Mutating a nanobody against Campylobacter HspR

The target was the heat shock protein transcriptional repressor HspR from Campylobacter.

Target sequence (possibly a single domain): MSQKVEYLISAVAKMFDIHPQTLRQYEKEGLVEPSRSDGKMRLYSAEDIERVREVLRLTRQMGVNLAGAKLILELQSKISYYESLLKEKPSKNALVKSAKYEIVFLDSKNKP

Starting nanobody, numbered sequentially along the chain: EVQLVESGGGLVQAGGSLRLSCVASGITLKDLFIAWYRQPPGNERDWVATITSRNTVYADSVKGRFTVSRDNAKNTLYLQMNSLEPEDTATYYCWDLLWGIWGQGTLVTVSS

Predicted starting complex, target first:
């Protein structure tokens, strides 16, 4: 395995100083989707590690529960998608940039 | 703003020792959840060790040979590497859980 690194659940649990059951709960909630080996063991990729980091940041550092973390991650994905669409339409994109995104064509009250 | 800068890498003979440093700026190291990773030539980054406020944990491949410590007055994390083997040759990075920030890395070469 010269170029790819994948981790068993026990190694990821050690890496983040958490219980393996926490990682199983993340999988159950759809927050992380590790692949499976031939022996059906979970294999965490670099992308999976970054996802676990983001969930831990939301839950442990910001105090968000798992349902909230899932919603935040989904909304961030939607924001990224819409931002890519705005870059594909310069006239609309330019107007949004000049008027602050949260003010002109989005509900500005969504920012406290 | 938040930056991690590794240093202390170099060429060392097998069986030798080397101490790496990771200097944090823009945030207090004592509040950080930090890991050491390494990237051997031609491979992905691989986890080495994690230090938290309560624990220090190590990958099996380095347990007993590597030690992580911190100096809060200098805002610096250290990786003491003993009994080095050619397989320890890699670029070593520190990585922050909260911000997902990587340092630029420091190269360690272990000759036989």
């Amino acid at each position: 395995m010269s170029q790819k690194v994948e981790y068993l659940i026990s190694a990821v649990a050690k890496m983040f100083d958490i219980h393996p059951q926490t990682l199983r709960q993340y999988e159950k909630e759809g927050l992380v989707e590790p692949s499976r080996s031939d022996g059906k063991m979970r294999l965490y990729s670099a992308e999976d590690i970054e996802r676990v980091r983001e969930v831990l940041r939301l839950t442990r550092q910001m105090g968000v529960n798992l349902a909230g973390a899932k919603l935040i991650l989904e909304l961030q994905s939607k924001i990224s998608y819409y931002e890519s669409l705005l870059k594909e339409k310069p006239s609309k994109n330019a107007l949004v940039k000049s008027a602050k995104y949260e003010i002109v064509f989005l509900d500005s009250k969504n920012k406290p | 703003e938040v930056q991690l800068v590794e240093s202390g890498g170099g060429l060392v003979q097998a069986g030798g020792s080397l101490r790496l440093s990771c200097v944090a700026s823009g945030i207090t190291l004592k509040d950080l959840f930090i890991a050491w990773y390494r990237q051997p030539p031609g491979n992905e980054r691989d986890w080495v060790a994690t230090i938290t406020s309560r624990n220090t944990v190590y990958a099996d491949s380095v347990k007993g040979r590597f030690t992580v410590s911190r100096d809060n007055a200098k805002n610096t994390l250290y990786l003491q590497m003993n009994s080095l083997e050619p397989e320890d040759t890699a670029t070593y990075y520190c990585w922050d859980l909260l911000w997902g920030i990587w340092g630029q890395g420091t190269l360690v070469t272990v000759s036989s």

Nothing here was tested at the bench; all structures and outcomes are computed predictions.

1. Scoring of T50V with G100E placed the variant far below the parent sequence in predicted binding. The nanobody's T50, in CDR2, had rested against target M15 and hydrogen-bonded to its backbone, while G100, in CDR3, had only grazed target R53. Valine is about the size of threonine but has no hydroxyl, and glutamate added bulk and charge where there had been no side chain. The variant had no reliable pose, and either mutation could have been responsible.

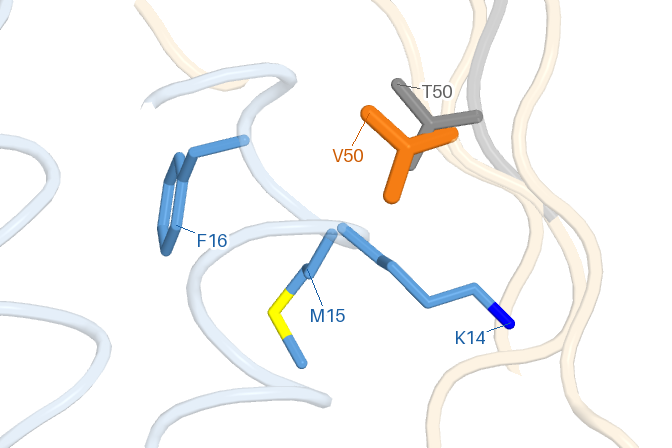
T50V overlaid on the parent pose near K14, M15 and F16, with the old side chain gray, the new one orange and target residues blue. Throughout, dashed lines are the polar contacts of just the one model drawn; the discussion ignores those that don't recur across predictions.

2. W95D was evaluated for its effect on binding, and the prediction was unfavorable. This CDR3 tryptophan had packed against target F16 and R53. With aspartate there, the complex could not be modelled with confidence. My inference is that a short, acidic side chain was a poor match for a site that also lay near the target's acidic E50.

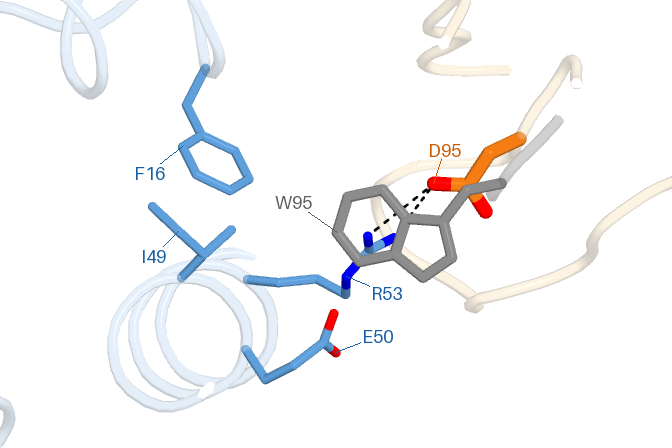
W95D beside target F16, I49, E50 and R53.

3. With F33Y and L98D adopted, the nanobody was predicted to bind much more loosely. F33, in CDR1, had lain against target F16, and L98, in CDR3, against target R57 and Q61. No dependable pose emerged. Aspartate might seem a natural partner for arginine, but it offers little greasy surface to cover the arginine's long stem. The added hydroxyl at 33 came in the same variant, so this result alone could not assign blame.

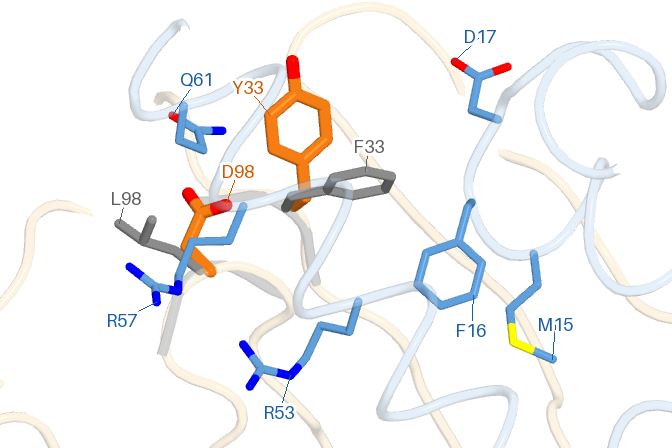
L98D and F33Y overlaid on the parent pose near target F16, R53, R57 and Q61.

4. Once N55L was made, the modelled interaction was undermined. N55, in CDR2, had both touched and hydrogen-bonded to target D17, on a loop. The variant's placement was uncertain, but the chemistry suggests a reason: leucine is similar in size to asparagine, yet has no donor to offer a carboxylate.

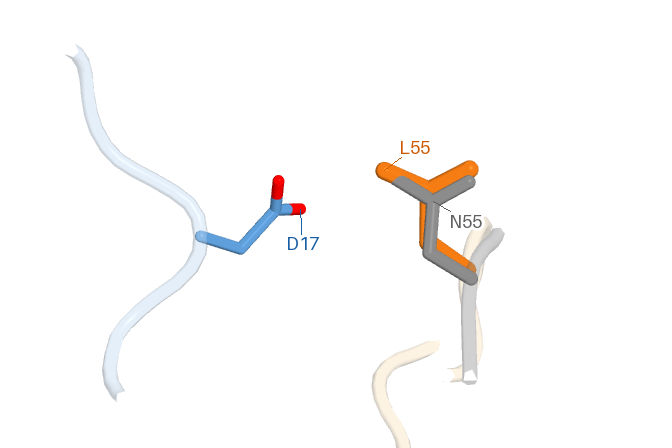
N55L beside target D17.

5. Variant T52S plus L98F showed essentially no change in predicted affinity. In CDR2, T52 had been at the edge of contact with target D17, and serine formed a hydrogen bond to it. F98 lay against target R57 and Q61 as leucine had, and the nanobody's F33 picked up contact with D17. An aromatic ring thus appeared acceptable at 98, but the extra contacts brought no net benefit, and the parent sequence stayed.

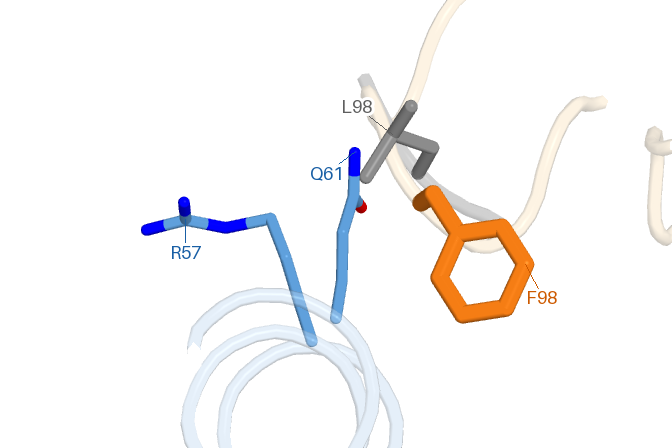
L98F beside target R57 and Q61.

6. Scoring of V57D with W99F put predicted binding far below that of the parent sequence. Both positions had looked peripheral, with V57 in CDR2 just brushing target K14 and W99 in CDR3 just brushing target R53. There was no trustworthy pose, and such light contacts did not explain so large a drop or point to either mutation.

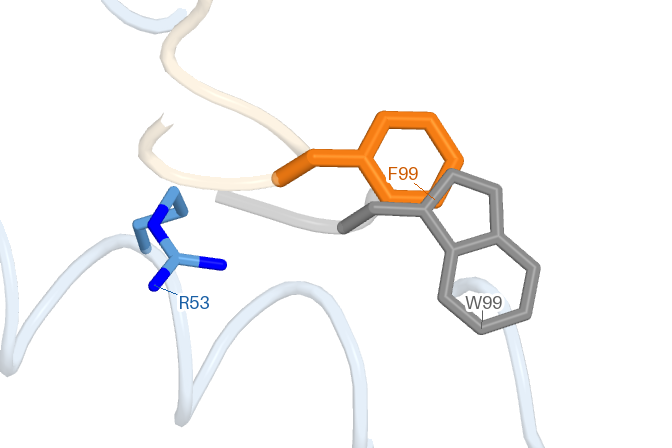
W99F beside target R53.

7. N55L was evaluated together with L97W, and the prediction was strongly unfavorable. Besides removing the hydrogen bond to target D17, this enlarged CDR3's L97, which had fitted against target F16 and R53 while its backbone bonded to R53. The model found no convincing arrangement. Since N55L alone had cost less, tryptophan probably added to the damage, perhaps by crowding that site.

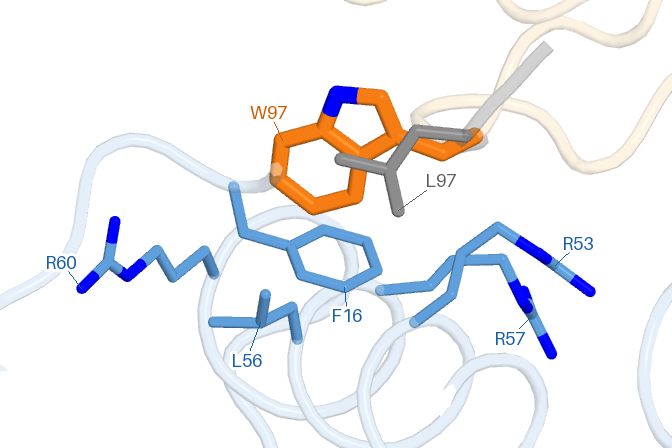
L97W among target F16, R53, L56, R57 and R60.

8. With W99E adopted, the nanobody was predicted to bind more tightly. Where tryptophan had hardly reached target R53, glutamate hydrogen-bonded to target Q61. Nearby contacts shifted too: the nanobody's W95 traded target F16 for I49, L97 stopped packing on R53, and Y58 lost its backbone bond to target K14. An acid plausibly suited this helical stretch, with its R53, R57 and R60, better than a largely idle ring did. This variant became the parent sequence.

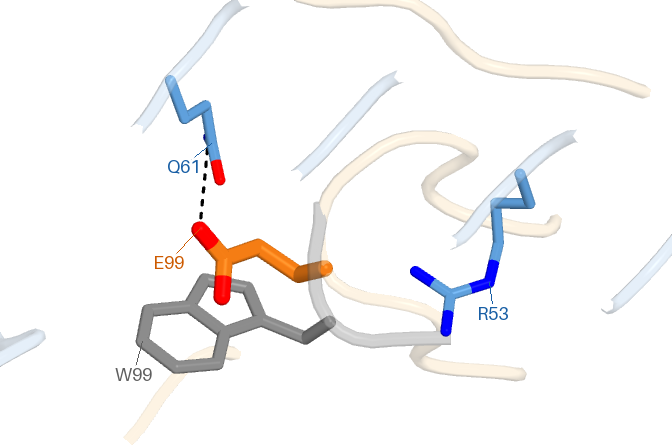
W99E beside target R53 and Q61.

9. Once W95Y and L98W were made, the modelled interaction was strengthened. W95 had been packing on target I49 and R53, whereas tyrosine lay against E50 and R53 and hydrogen-bonded to both. In this parent, L98 had offered only a backbone bond to R53. Tryptophan kept that and spread over target R57 and Q61, as a broad ring can on long side chains. The nanobody's Y58 regained its bond to K14 and L97 its packing on R53, although E99 let go of Q61. Both mutations were carried forward, with their separate contributions unknown.

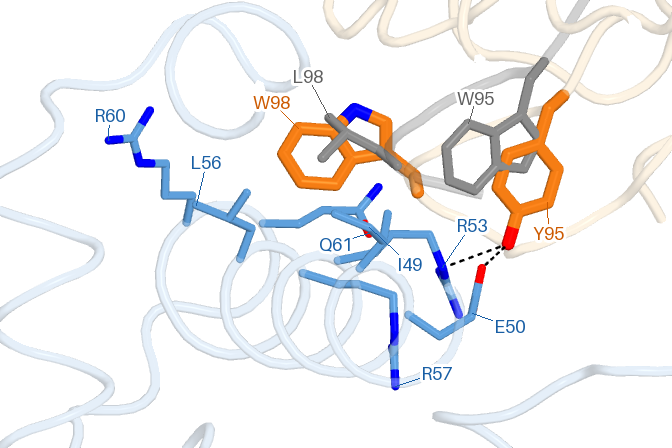
L98W and W95Y near target E50, R53, R57 and Q61.

10. Variant Y95K showed a gain in predicted affinity. Lysine replaced tyrosine's hydrogen bonds and packing with a salt bridge to target E50. It also brought a positive charge close to target R53, and the nanobody's L97 again lost its packing on that arginine. The pairing with E50 apparently outweighed both costs, which fitted the poor showing of aspartate here. K95 joined W98 and E99 in the parent sequence.

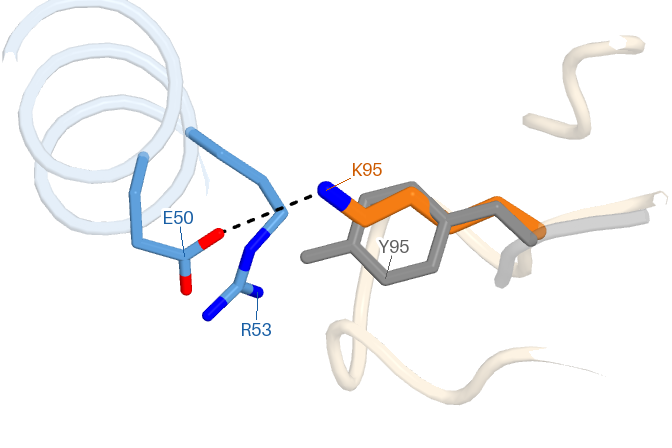
Y95K beside target E50 and R53.

11. Scoring of N55V left the variant far below the parent sequence in predicted binding. The nanobody's N55 had still been hydrogen-bonded to target D17, and with valine no credible pose was obtained. Leucine and valine differ in shape, but neither can satisfy a carboxylate, so the missing polar group was the likely common cause.

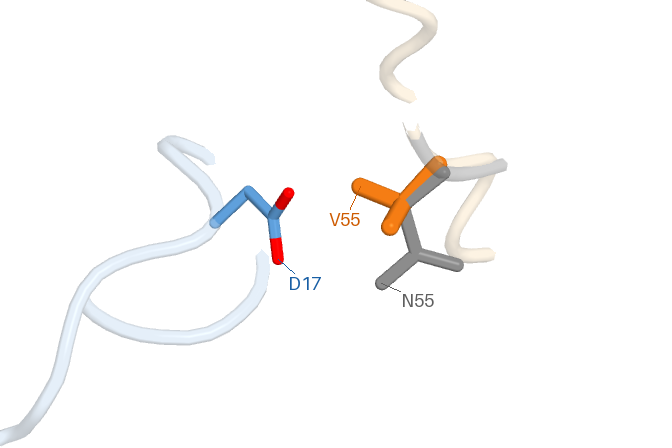
N55V overlaid on the parent pose beside target D17.

12. F33I was evaluated for its effect on binding, and the prediction was strongly unfavorable. The nanobody's phenylalanine had packed against target F16, but isoleucine made no lasting contact with the target. A salt bridge that the parent's E99 made with target R57 also disappeared. Being hydrophobic was evidently not enough at 33; the shorter, branched side chain seemed to lack the ring's reach.

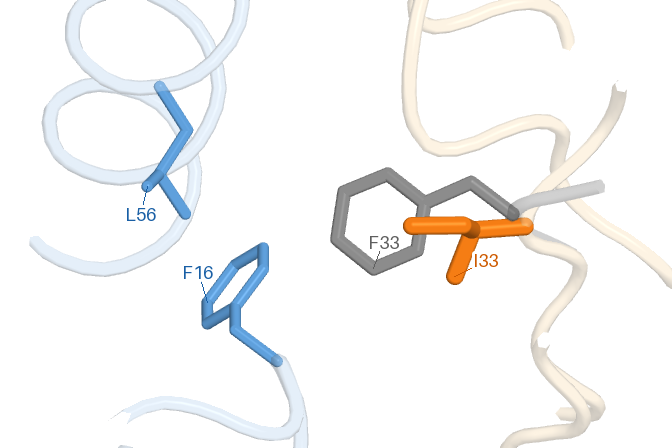
F33I near target F16 and L56.

13. With F33W and K95W adopted, the nanobody was expected to bind far more loosely. The first mutation enlarged the ring facing target F16. The second restored the original tryptophan, giving up the salt bridge with target E50 while removing the like charge beside R53. The resulting pose was unreliable. Undoing the gains at 95 probably hurt, and crowding at 33 may have too, but neither was isolated.

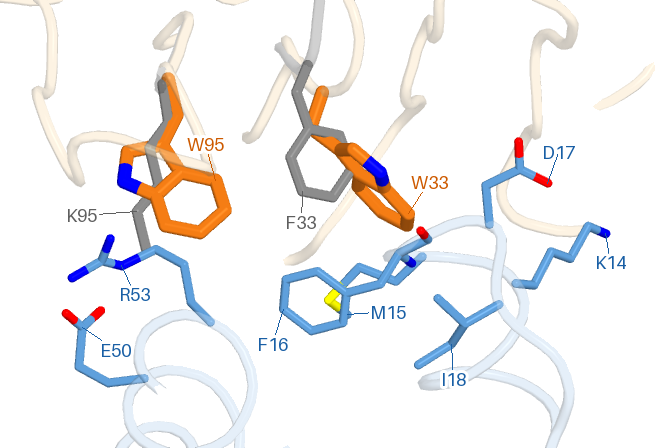
K95W and F33W overlaid on the parent pose near target F16, D17, E50 and R53.

14. Once L97F was made, the modelled interaction was weakened. Phenylalanine kept leucine's contact with target F16 and the backbone bond to R53, and added packing on R53 and L56. However, the nanobody's W98 lost its own backbone bond to R53, and E99 lost its salt bridge with target R57. The larger residue seemed to gain contacts at its neighbors' expense, consistent with the suspected crowding by tryptophan here.

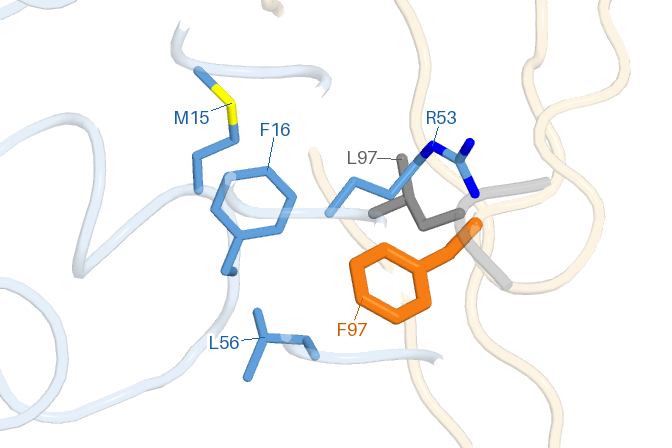
L97F among target M15, F16, R53 and L56.

15. Variant F33Y showed about the same predicted affinity as the parent sequence. Tyrosine preserved the packing on target F16 and added a hydrogen bond to its backbone. Meanwhile, the nanobody's V57 lost contact with target K14, and its K63 no longer sat near that like charge. The mutation was not kept. Its harmlessness here made L98D the likelier culprit in variant 3, though the parent had changed since then.

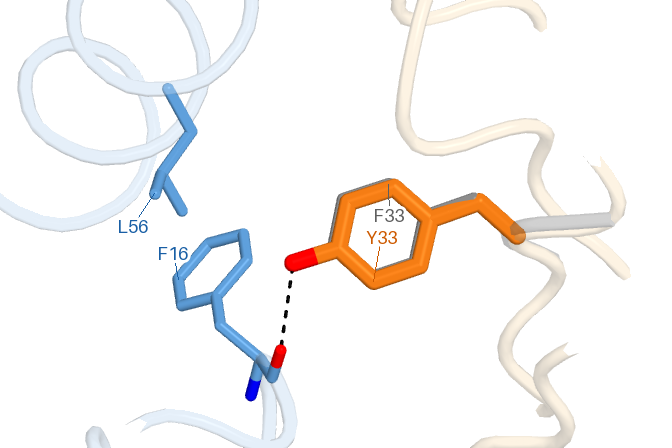
F33Y near target F16 and L56.

16. Scoring of G100E placed it far below the parent sequence in predicted binding. The nanobody's glycine had only skimmed target R53, and the variant could not be positioned with confidence, so the contacts gave no explanation. Glutamate may have lacked room, disturbed a backbone shape that needed glycine, or been repelled by target E50 and E54. This mutation could have accounted for variant 1 by itself, leaving T50V unresolved.

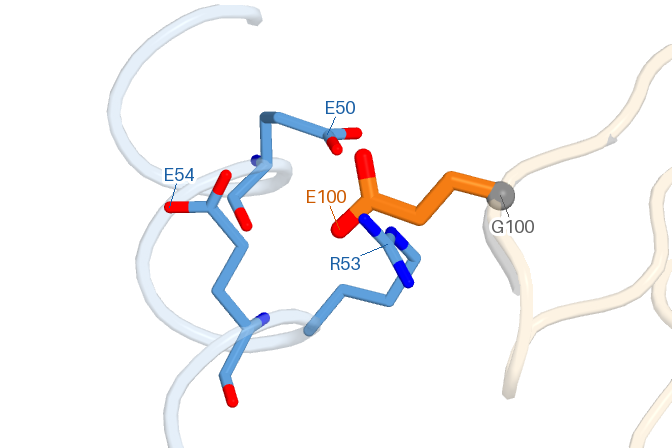
G100E overlaid on the parent pose near target E50, R53 and E54.

The best design was variant 10, which differed from the start by W95K, L98W and W99E. It was predicted to bind far better than the starting nanobody, with a confidently modelled interface.

Final sequence: EVQLVESGGGLVQAGGSLRLSCVASGITLKDLFIAWYRQPPGNERDWVATITSRNTVYADSVKGRFTVSRDNAKNTLYLQMNSLEPEDTATYYCKDLWEGIWGQGTLVTVSS

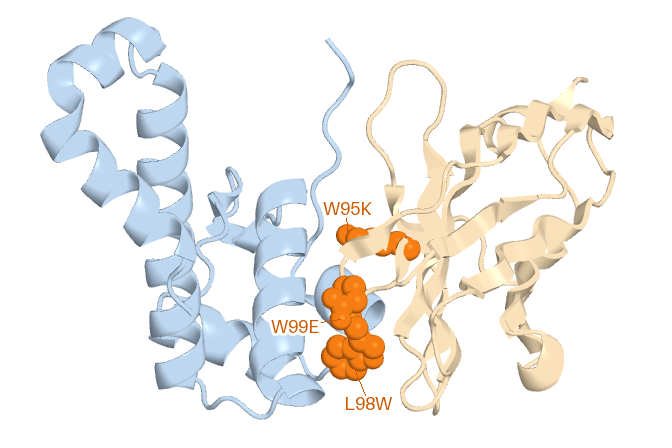
The final complex, with the target pale blue, the nanobody pale orange and the side chains that differ from the start as orange spheres.

So what did the predictions favor against HspR? Along the target's helical stretch from E50 to Q61, they favored a CDR3 with matched charges and a broad ring: K95 paired with E50, E99 paired with R57, and W98 covering R57, R60 and Q61, although W98 was never tried alone. Around target F16, they favored phenylalanine or tyrosine at nanobody position 33 and leucine at 97. Target D17 called for a hydrogen-bond donor at 55, such as asparagine.

The nanobody's framework supplied much of the remaining modelled interface. E44, D46 and W47 held the target's N-terminal segment from Q3 to Y7, W47 also lay against K14 and M15, and D60 formed a salt bridge with K14. In CDR2, T50 and Y58 hydrogen-bonded to M15 and K14, respectively. Apart from the unresolved T50V, these positions were never varied, so I would keep them on structural grounds alone.

The predictions argued against aliphatic residues at 55, isoleucine at 33, aromatics at 97, aspartate at 95 and probably 98, and glutamate in place of G100. Added contacts were a poor guide by themselves, especially when neighboring residues lost their bonds in exchange.